# Tuning a minibinder against a TfoX N-terminal domain

The target is a TfoX N-terminal domain-containing protein from the Parcubacteria group, and the sequence used here may cover just one domain of it.

Target sequence: MSTSAEYTDYVLDQLSSLGVIHTSKMFGGVLLIIYGTQLGVIIEDILYFKVTAPELQTKLQTQGSQQFTYTRKDKEEPVVIKNWWSVPEEILEDRDKVVDLANITLGREDL

The starting binder was a helical miniprotein of 94 residues: GSAIEELIDLLLKLVGELFEVAKEESPENERVFISMVQVYLEFVEDIKENSKDKESKALLKDVEKYLKKLLSHPDKAEEIIAELKRELIEAESN

Predicted complex (target, then binder):
């Protein structure tokens, strides 16, 4: 379970217009923080944003987003971490789209 | 290797990561620290809600209490983290 420096650098570049993004190690991945607020996590080279609005969750799901899951060794079902949704590659690769999504999740813009 | 032992190992990593940020006192590190605690609290709550065994739920309830205490008393972060670490080590030894 790890995240490459190359992927992390790519994500930071795509999000650079948001401002100064701080990173911290978290469960072998990277926590992204902006203005004292959690922006996202990168785990196993997948970027997740914190998405709490059900309408946005549904929209992202139709675009291929999935909730982050954690599988325990002796358990049959993964534990869903309900508010952390993967950013679809189509959105991530388009700087305008991923920044717009980030601003919505940060509460700076409406859905 | 059991589910509780795996969970304790994960929580000990959480403690180590929080401690490293808490050691550096600056306004920027405090904001990073609060953000980390908030994310970890969210993960712990979801894992607790979906755990079936009483031992894991009880451990996660205790960890949740410490994480909430960190949000309320960031000025005592190192002390609170040390207490949580001691509880996890004790739980691992049993």
């Amino acid at each position: 379970m790890s995240t490459s420096a190359e992927y992390t650098d790519y994500v930071l570049d795509q999000l650079s217009s948001l401002g100064v993004i701080h990173t911290s190690k978290m469960f072998g991945g990277v926590l992204l923080i902006i203005y004292g607020t959690q922006l996202g996590v990168i785990i196993e080279d997948i970027l997740y944003f914190k998405v709490t609005a059900p309408e946005l969750q549904t929209k992202l799901q139709t675009q291929g987003s999935q909730q982050f899951t954690y599988t325990r060794k002796d358990k049959e079902e993964p534990v869903v971490i309900k508010n952390w949704w993967s950013v679809p590659e189509e959105i991530l690769e388009d700087r305008d789209k991923v920044v717009d999504l980030a601003n919505i999740t940060l509460g700076r813009e409406d859905l | 290797g059991s589910a509780i032992e795996e969970l304790i190992d994960l929580l000990l990593k959480l403690v180590g990561e929080l401690f490293e940020v808490a050691k550096e006192e600056s306004p920027e590190n405090e904001r990073v620290f609060i953000s980390m605690v908030q994310v970890y609290l969210e993960f712990v709550e979801d894992i607790k809600e979906n755990s079936k065994d009483k031992e894991s739920k009880a451990l996660l309830k205790d960890v949740e209490k410490y994480l909430k205490k960190l949000l309320s008393h960031p000025d005592k972060a190192e002390e609170i983290i040390a207490e949580l670490k001691r509880e996890l080590i004790e739980a691992e030894s049993n």

The site combined a set of target strands, bearing Met26, Leu31, Ile33, Gln38 and Trp84, with loops bearing Phe27, Tyr70, Arg72, Lys73 and Val79. The binder's first helix lay along the target's Phe27 and Lys73, while its second crossed the strands.

All structures and binding outcomes here were computed, and none was confirmed by measurement. Each trial was built on, and compared with, the best design so far, called the working design.

## 1. F43V

F43V left predicted binding about the same. In the binder's second helix, Phe43 had nestled among the target's Met26, Phe27, Phe68, Ile81 and Trp84, whereas valine reached only Trp84. New contacts elsewhere, including a salt bridge from binder Lys52 to target Glu77, may have offset the loss. Phe43 stayed.

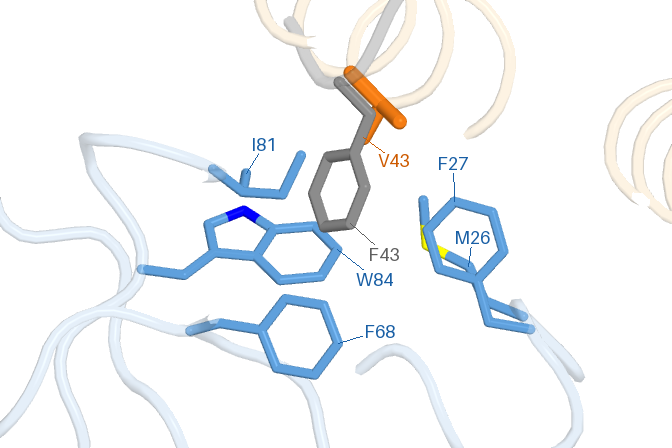
F43V beside target Met26, Phe27, Phe68, Ile81 and Trp84, with the old side chain gray, the new one orange and the target's residues blue. These views use one predicted model apiece and draw its polar contacts as dashes; the discussion ignores those that don't recur across predictions.

## 2. I4T

I4T made no real difference in silico. Isoleucine and threonine both only grazed target Arg72 from the first helix, so the polarity of this position probably mattered little. The change was dropped.

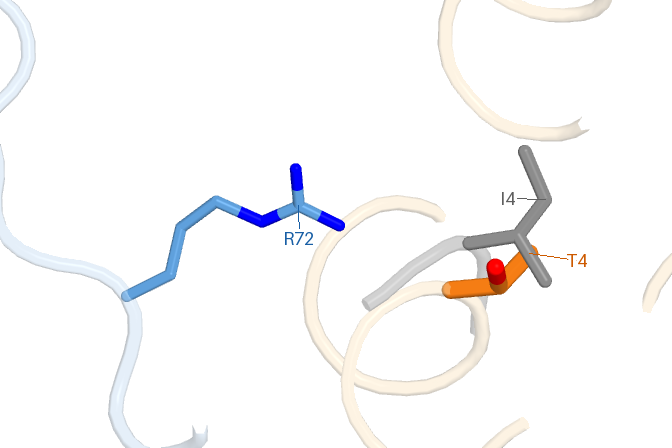
I4T near target Arg72.

## 3. G1N

With G1N, the modelled interaction held steady. Glycine at the binder's tip had brushed target Lys73 and Asp74, and asparagine brushed only Lys73, finding no hydrogen-bond partner. Gly1 remained.

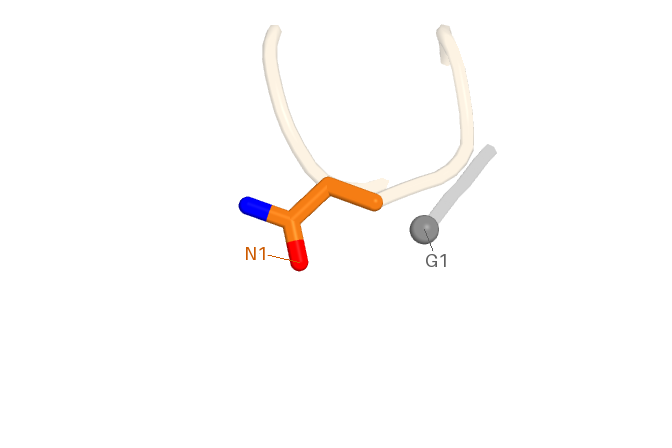
G1N, with no target residue close enough to be drawn.

## 4. R31H

R31H performed about as well as the working design in silico. Histidine rested against target Gly36 from the second helix, as arginine had, suggesting that this contact did not need a long, charged side chain. Arg31 was retained.

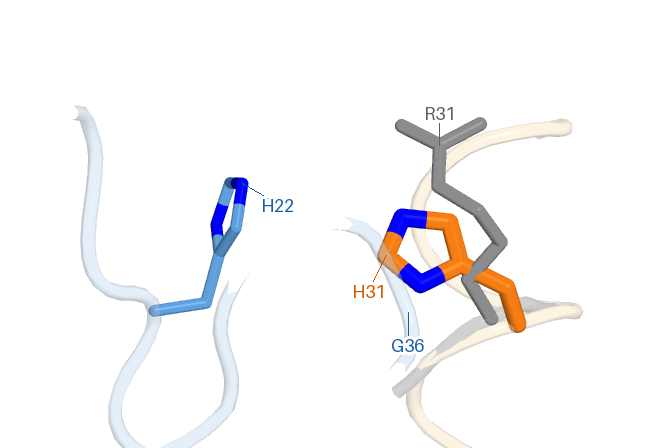
R31H with target His22 and Gly36.

## 5. S56T

Predicted binding was essentially unchanged by S56T. Threonine preserved the hydroxyl at this third-helix position and its hydrogen bond to target Arg72. The salt bridge from binder Asp53 to that arginine disappeared without evident cost. The change was not kept.

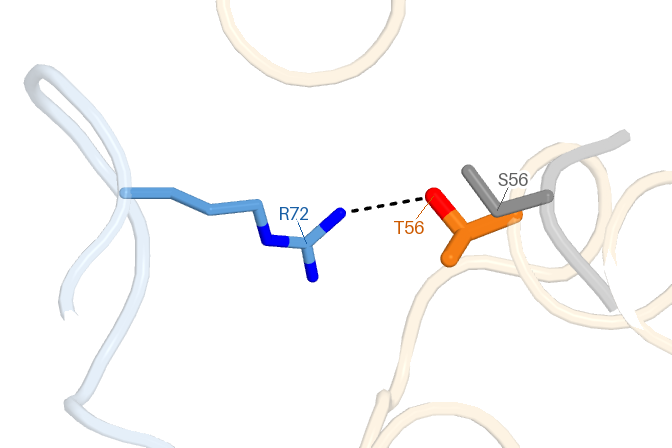
S56T next to target Arg72.

## 6. E17V + F43L

E17V + F43L was predicted to impair binding severely. Glu17, in the binder's first helix, had lain against target Lys25 and Met26 and hydrogen-bonded to the backbone of Phe27, while binder Phe43 had occupied the hydrophobic patch around target Trp84. The variant could not be placed reliably on the target, so its contacts are unknown.

Valine cannot make glutamate's side-chain hydrogen bond, and position 43 had already tolerated a smaller residue. That makes E17V the likelier cause, though it was never tested alone. Both changes were discarded.

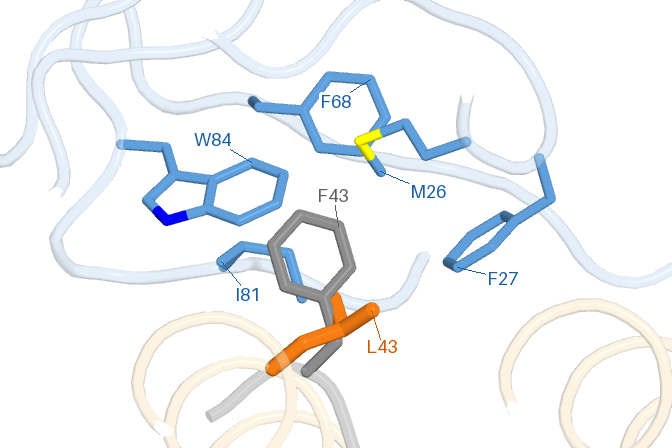
F43L with target Met26, Phe27, Phe68, Ile81 and Trp84.

## 7. S56I

S56I had no appreciable effect on predicted binding. Lacking a hydroxyl, isoleucine gave up the hydrogen bond to target Arg72, and binder Asp53 again lost its salt bridge. These polar links appeared dispensable, perhaps because water competes for such exposed groups. Ser56 stayed.

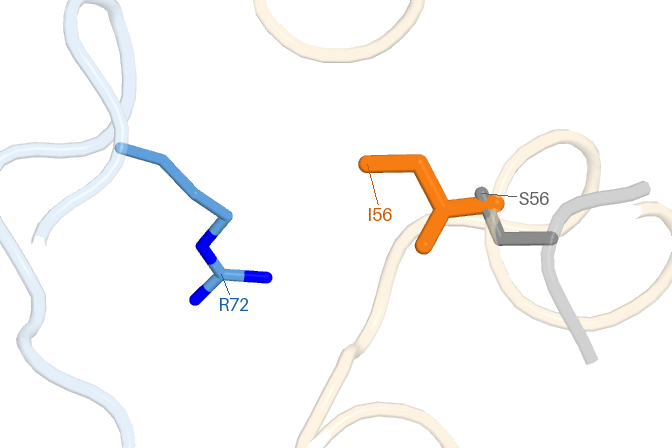
S56I next to target Arg72.

## 8. V39T

V39T strengthened the modelled interaction. Val39, midway along the binder's second helix, had sat against target Met26, Gln38 and Trp84. Threonine kept those contacts, reached Leu31 and hydrogen-bonded to Gln38. Binder Ser35 also gained a hydrogen bond to the Gln38 backbone.

Threonine is nearly the same shape as valine, with a hydroxyl in place of one methyl, so it probably satisfied the polar glutamine while still fitting its hydrophobic neighbors. The gain came even though binder Glu42 lost its salt bridge to target Lys50 and binder Phe43 lost some packing. V39T entered the working design.

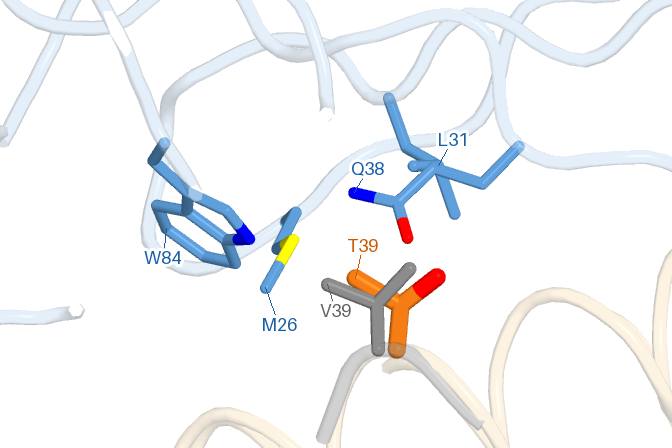
V39T among target Met26, Leu31, Gln38 and Trp84.

## 9. E6K + L10R

Predicted binding was far weaker with E6K + L10R. In the first helix, Glu6 had hydrogen-bonded to the backbone of target Lys73, and lysine instead brought a like charge close to that residue. Leu10 had fitted against target Met1, Phe27 and Tyr70. Arginine still touched Phe27 and hydrogen-bonded to Tyr70, but put a charge into a largely nonpolar patch.

Binder Glu17 also lost its hold on target Met26 and the Phe27 backbone. Repulsion and poorer packing may both have contributed, and the trial could not separate them. Neither change was kept.

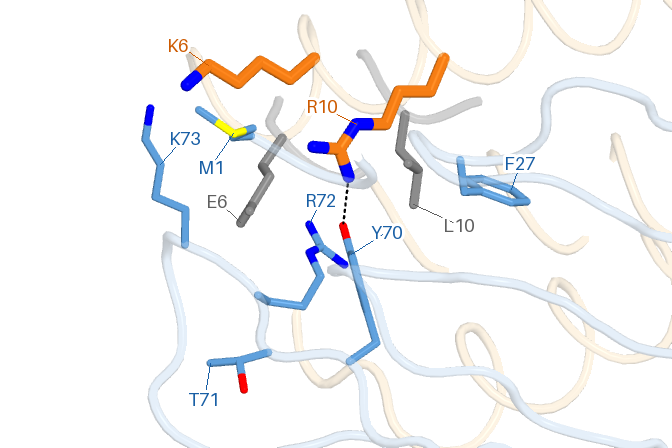
E6K + L10R with target Met1, Phe27, Tyr70, Thr71, Arg72 and Lys73.

## 10. T39Y

T39Y underperformed by a wide margin in silico. Tyrosine touched target Met26, Leu31 and Trp84 and extended to Phe27, but lost threonine's packing and hydrogen bond with Gln38. Valine had managed without that bond, so the ring's bulk was probably the greater problem in a space suited to small, branched residues. Thr39 was retained.

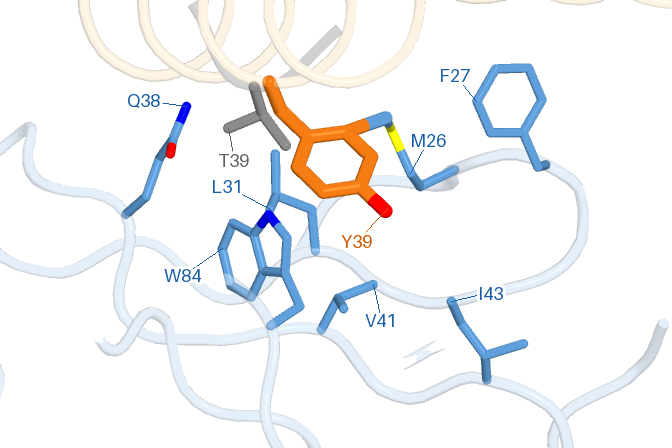
T39Y among target Met26, Phe27, Leu31, Gln38, Val41, Ile43 and Trp84.

## 11. K13R + V32I

K13R + V32I left the modelled interaction about as strong as before. In the first helix, Lys13 had scarcely reached target Phe27, while arginine lay against it and hydrogen-bonded to its backbone. In the second, Ile32 met target His22 and Ile33 just as valine had. The contacts do not explain why the new bond brought no gain, and the pair was set aside.

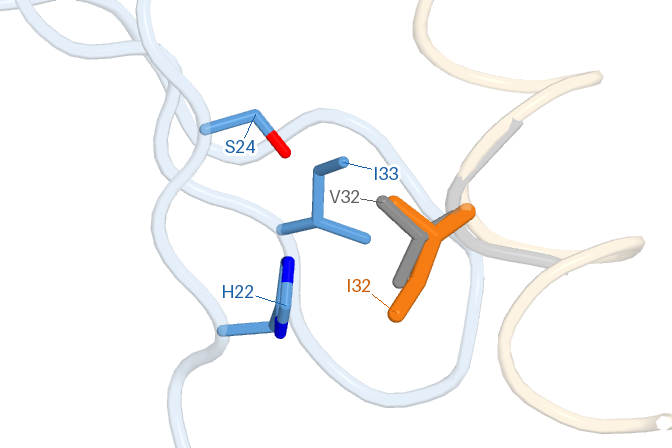
V32I with target His22, Ser24 and Ile33.

## 12. V32I

V32I alone also left predicted binding level. The slightly larger side chain found no partners beyond target His22 and Ile33. Together with the previous trial, this suggested that K13R had been roughly neutral too. Val32 stayed.

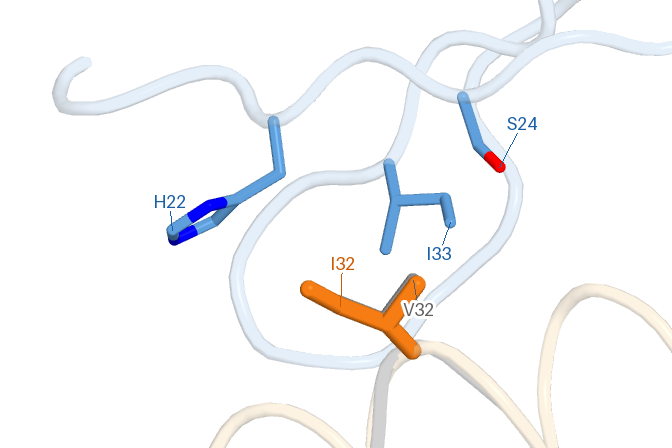
V32I with target His22, Ser24 and Ile33.

## 13. S35V

S35V was predicted to improve binding. Ser35, one helical turn from Thr39, had touched target Ile33 and hydrogen-bonded to the Gln38 backbone. Valine surrendered that bond but settled against Ile33, Thr37 and Gln38, while binder Val32 lost contact with target His22.

Covering this strand surface with a branched, nonpolar group was apparently worth more than serine's hydrogen bond, which is paid for by shedding water. S35V was carried forward.

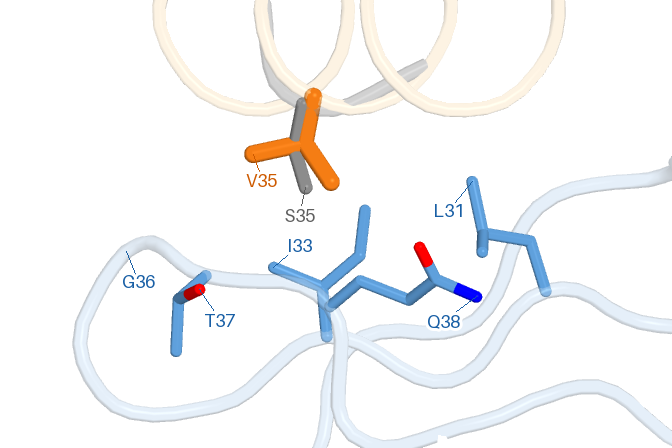
S35V with target Leu31, Ile33, Gly36, Thr37 and Gln38.

## 14. K13M + I47V

K13M + I47V outperformed the working design in silico. Lys13 had made no lasting contact, whereas methionine, flexible and uncharged, lay against the ring of target Phe27. In the second helix, Ile47 had touched target Val79, and the smaller valine touched both Val79 and Tyr70.

Binder Ala3 and Leu7 also gained packing against target Arg72 and Tyr70, respectively, although binder Ser51 lost its hydrogen bond to Arg72. A snugger fit around the target's aromatic loop residues could explain the gain, but neither change can be credited separately. Both joined the working design.

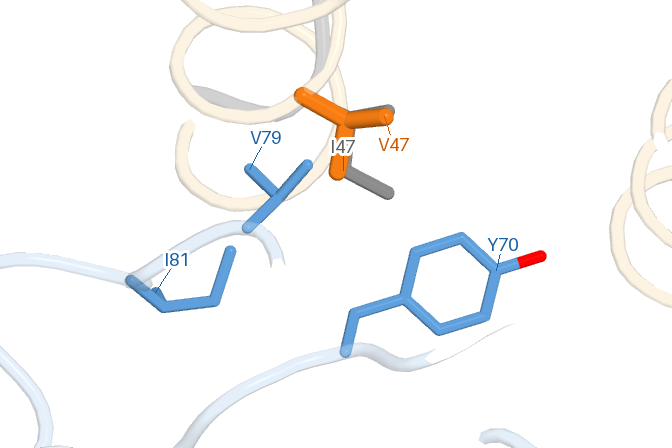
I47V with target Tyr70, Val79 and Ile81.

## 15. S2K

With S2K, predicted binding hardly moved. Ser2, at the start of the first helix, had hydrogen-bonded to target Asp74. Lysine only skimmed that residue and formed no salt bridge despite its opposite charge. Ser2 was kept.

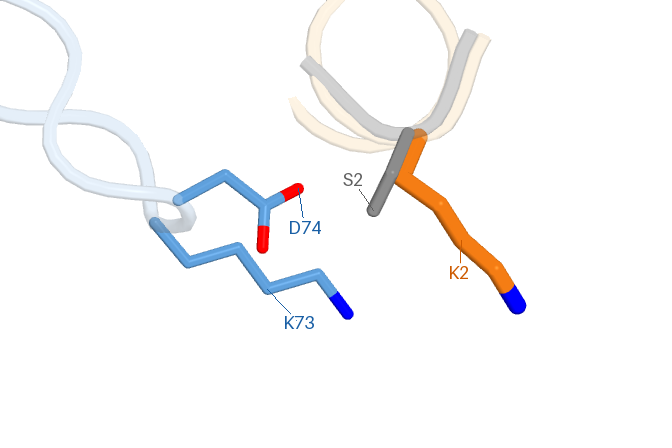
S2K near target Lys73 and Asp74.

## 16. N50Q

N50Q matched the working design in silico. At the end of the second helix, the longer glutamine kept asparagine's contact with target Val79 and added a hydrogen bond to the Val80 backbone. Binder Glu49 gained a salt bridge to target Lys82, but binder Ala3 and Leu7 lost their packing, so the effects may have cancelled. The change was not adopted.

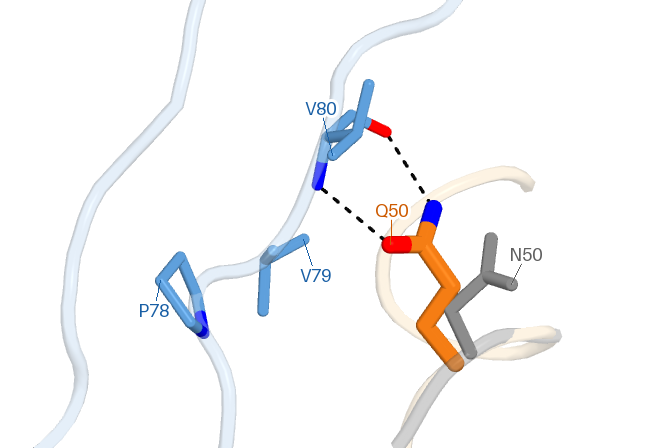
N50Q with target Pro78, Val79 and Val80.

## The final design

The best design came from trial 14 and carried K13M + S35V + V39T + I47V. Its predicted binding was far stronger than the starting binder's, and its interface was modelled with confidence.

Final sequence: GSAIEELIDLLLMLVGELFEVAKEESPENERVFIVMVQTYLEFVEDVKENSKDKESKALLKDVEKYLKKLLSHPDKAEEIIAELKRELIEAESN

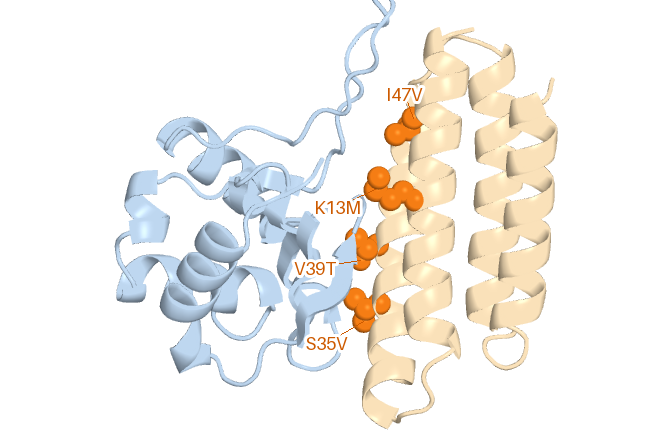
The final complex, with the target pale blue, the binder pale orange and side chains that differ from the start shown as orange spheres.

## What this target wants from a binder

On the target's strands, the predictions favored compact, branched side chains: valine at binder position 35 against target Ile33 and Thr37, and threonine at 39, able to hydrogen-bond to target Gln38 amid hydrophobic neighbors.

Around target Phe27 and Tyr70, they favored nonpolar cover from binder Leu10, Met13 and Val47, with the caveat that the last two were tested only together. Binder Leu14, Tyr40 and Phe43 completed this patch, though position 43 tolerated valine. Binder Glu6 and Glu17, which hydrogen-bonded to the target's backbone, looked worth preserving, on evidence from paired changes.

The predictions argued against a bulky ring at position 39, positive charges at 6 and 10 together, and valine at 17 combined with leucine at 43. The substitutions tried at binder positions 1, 2, 4, 31, 32, 50 and 56 made little computed difference.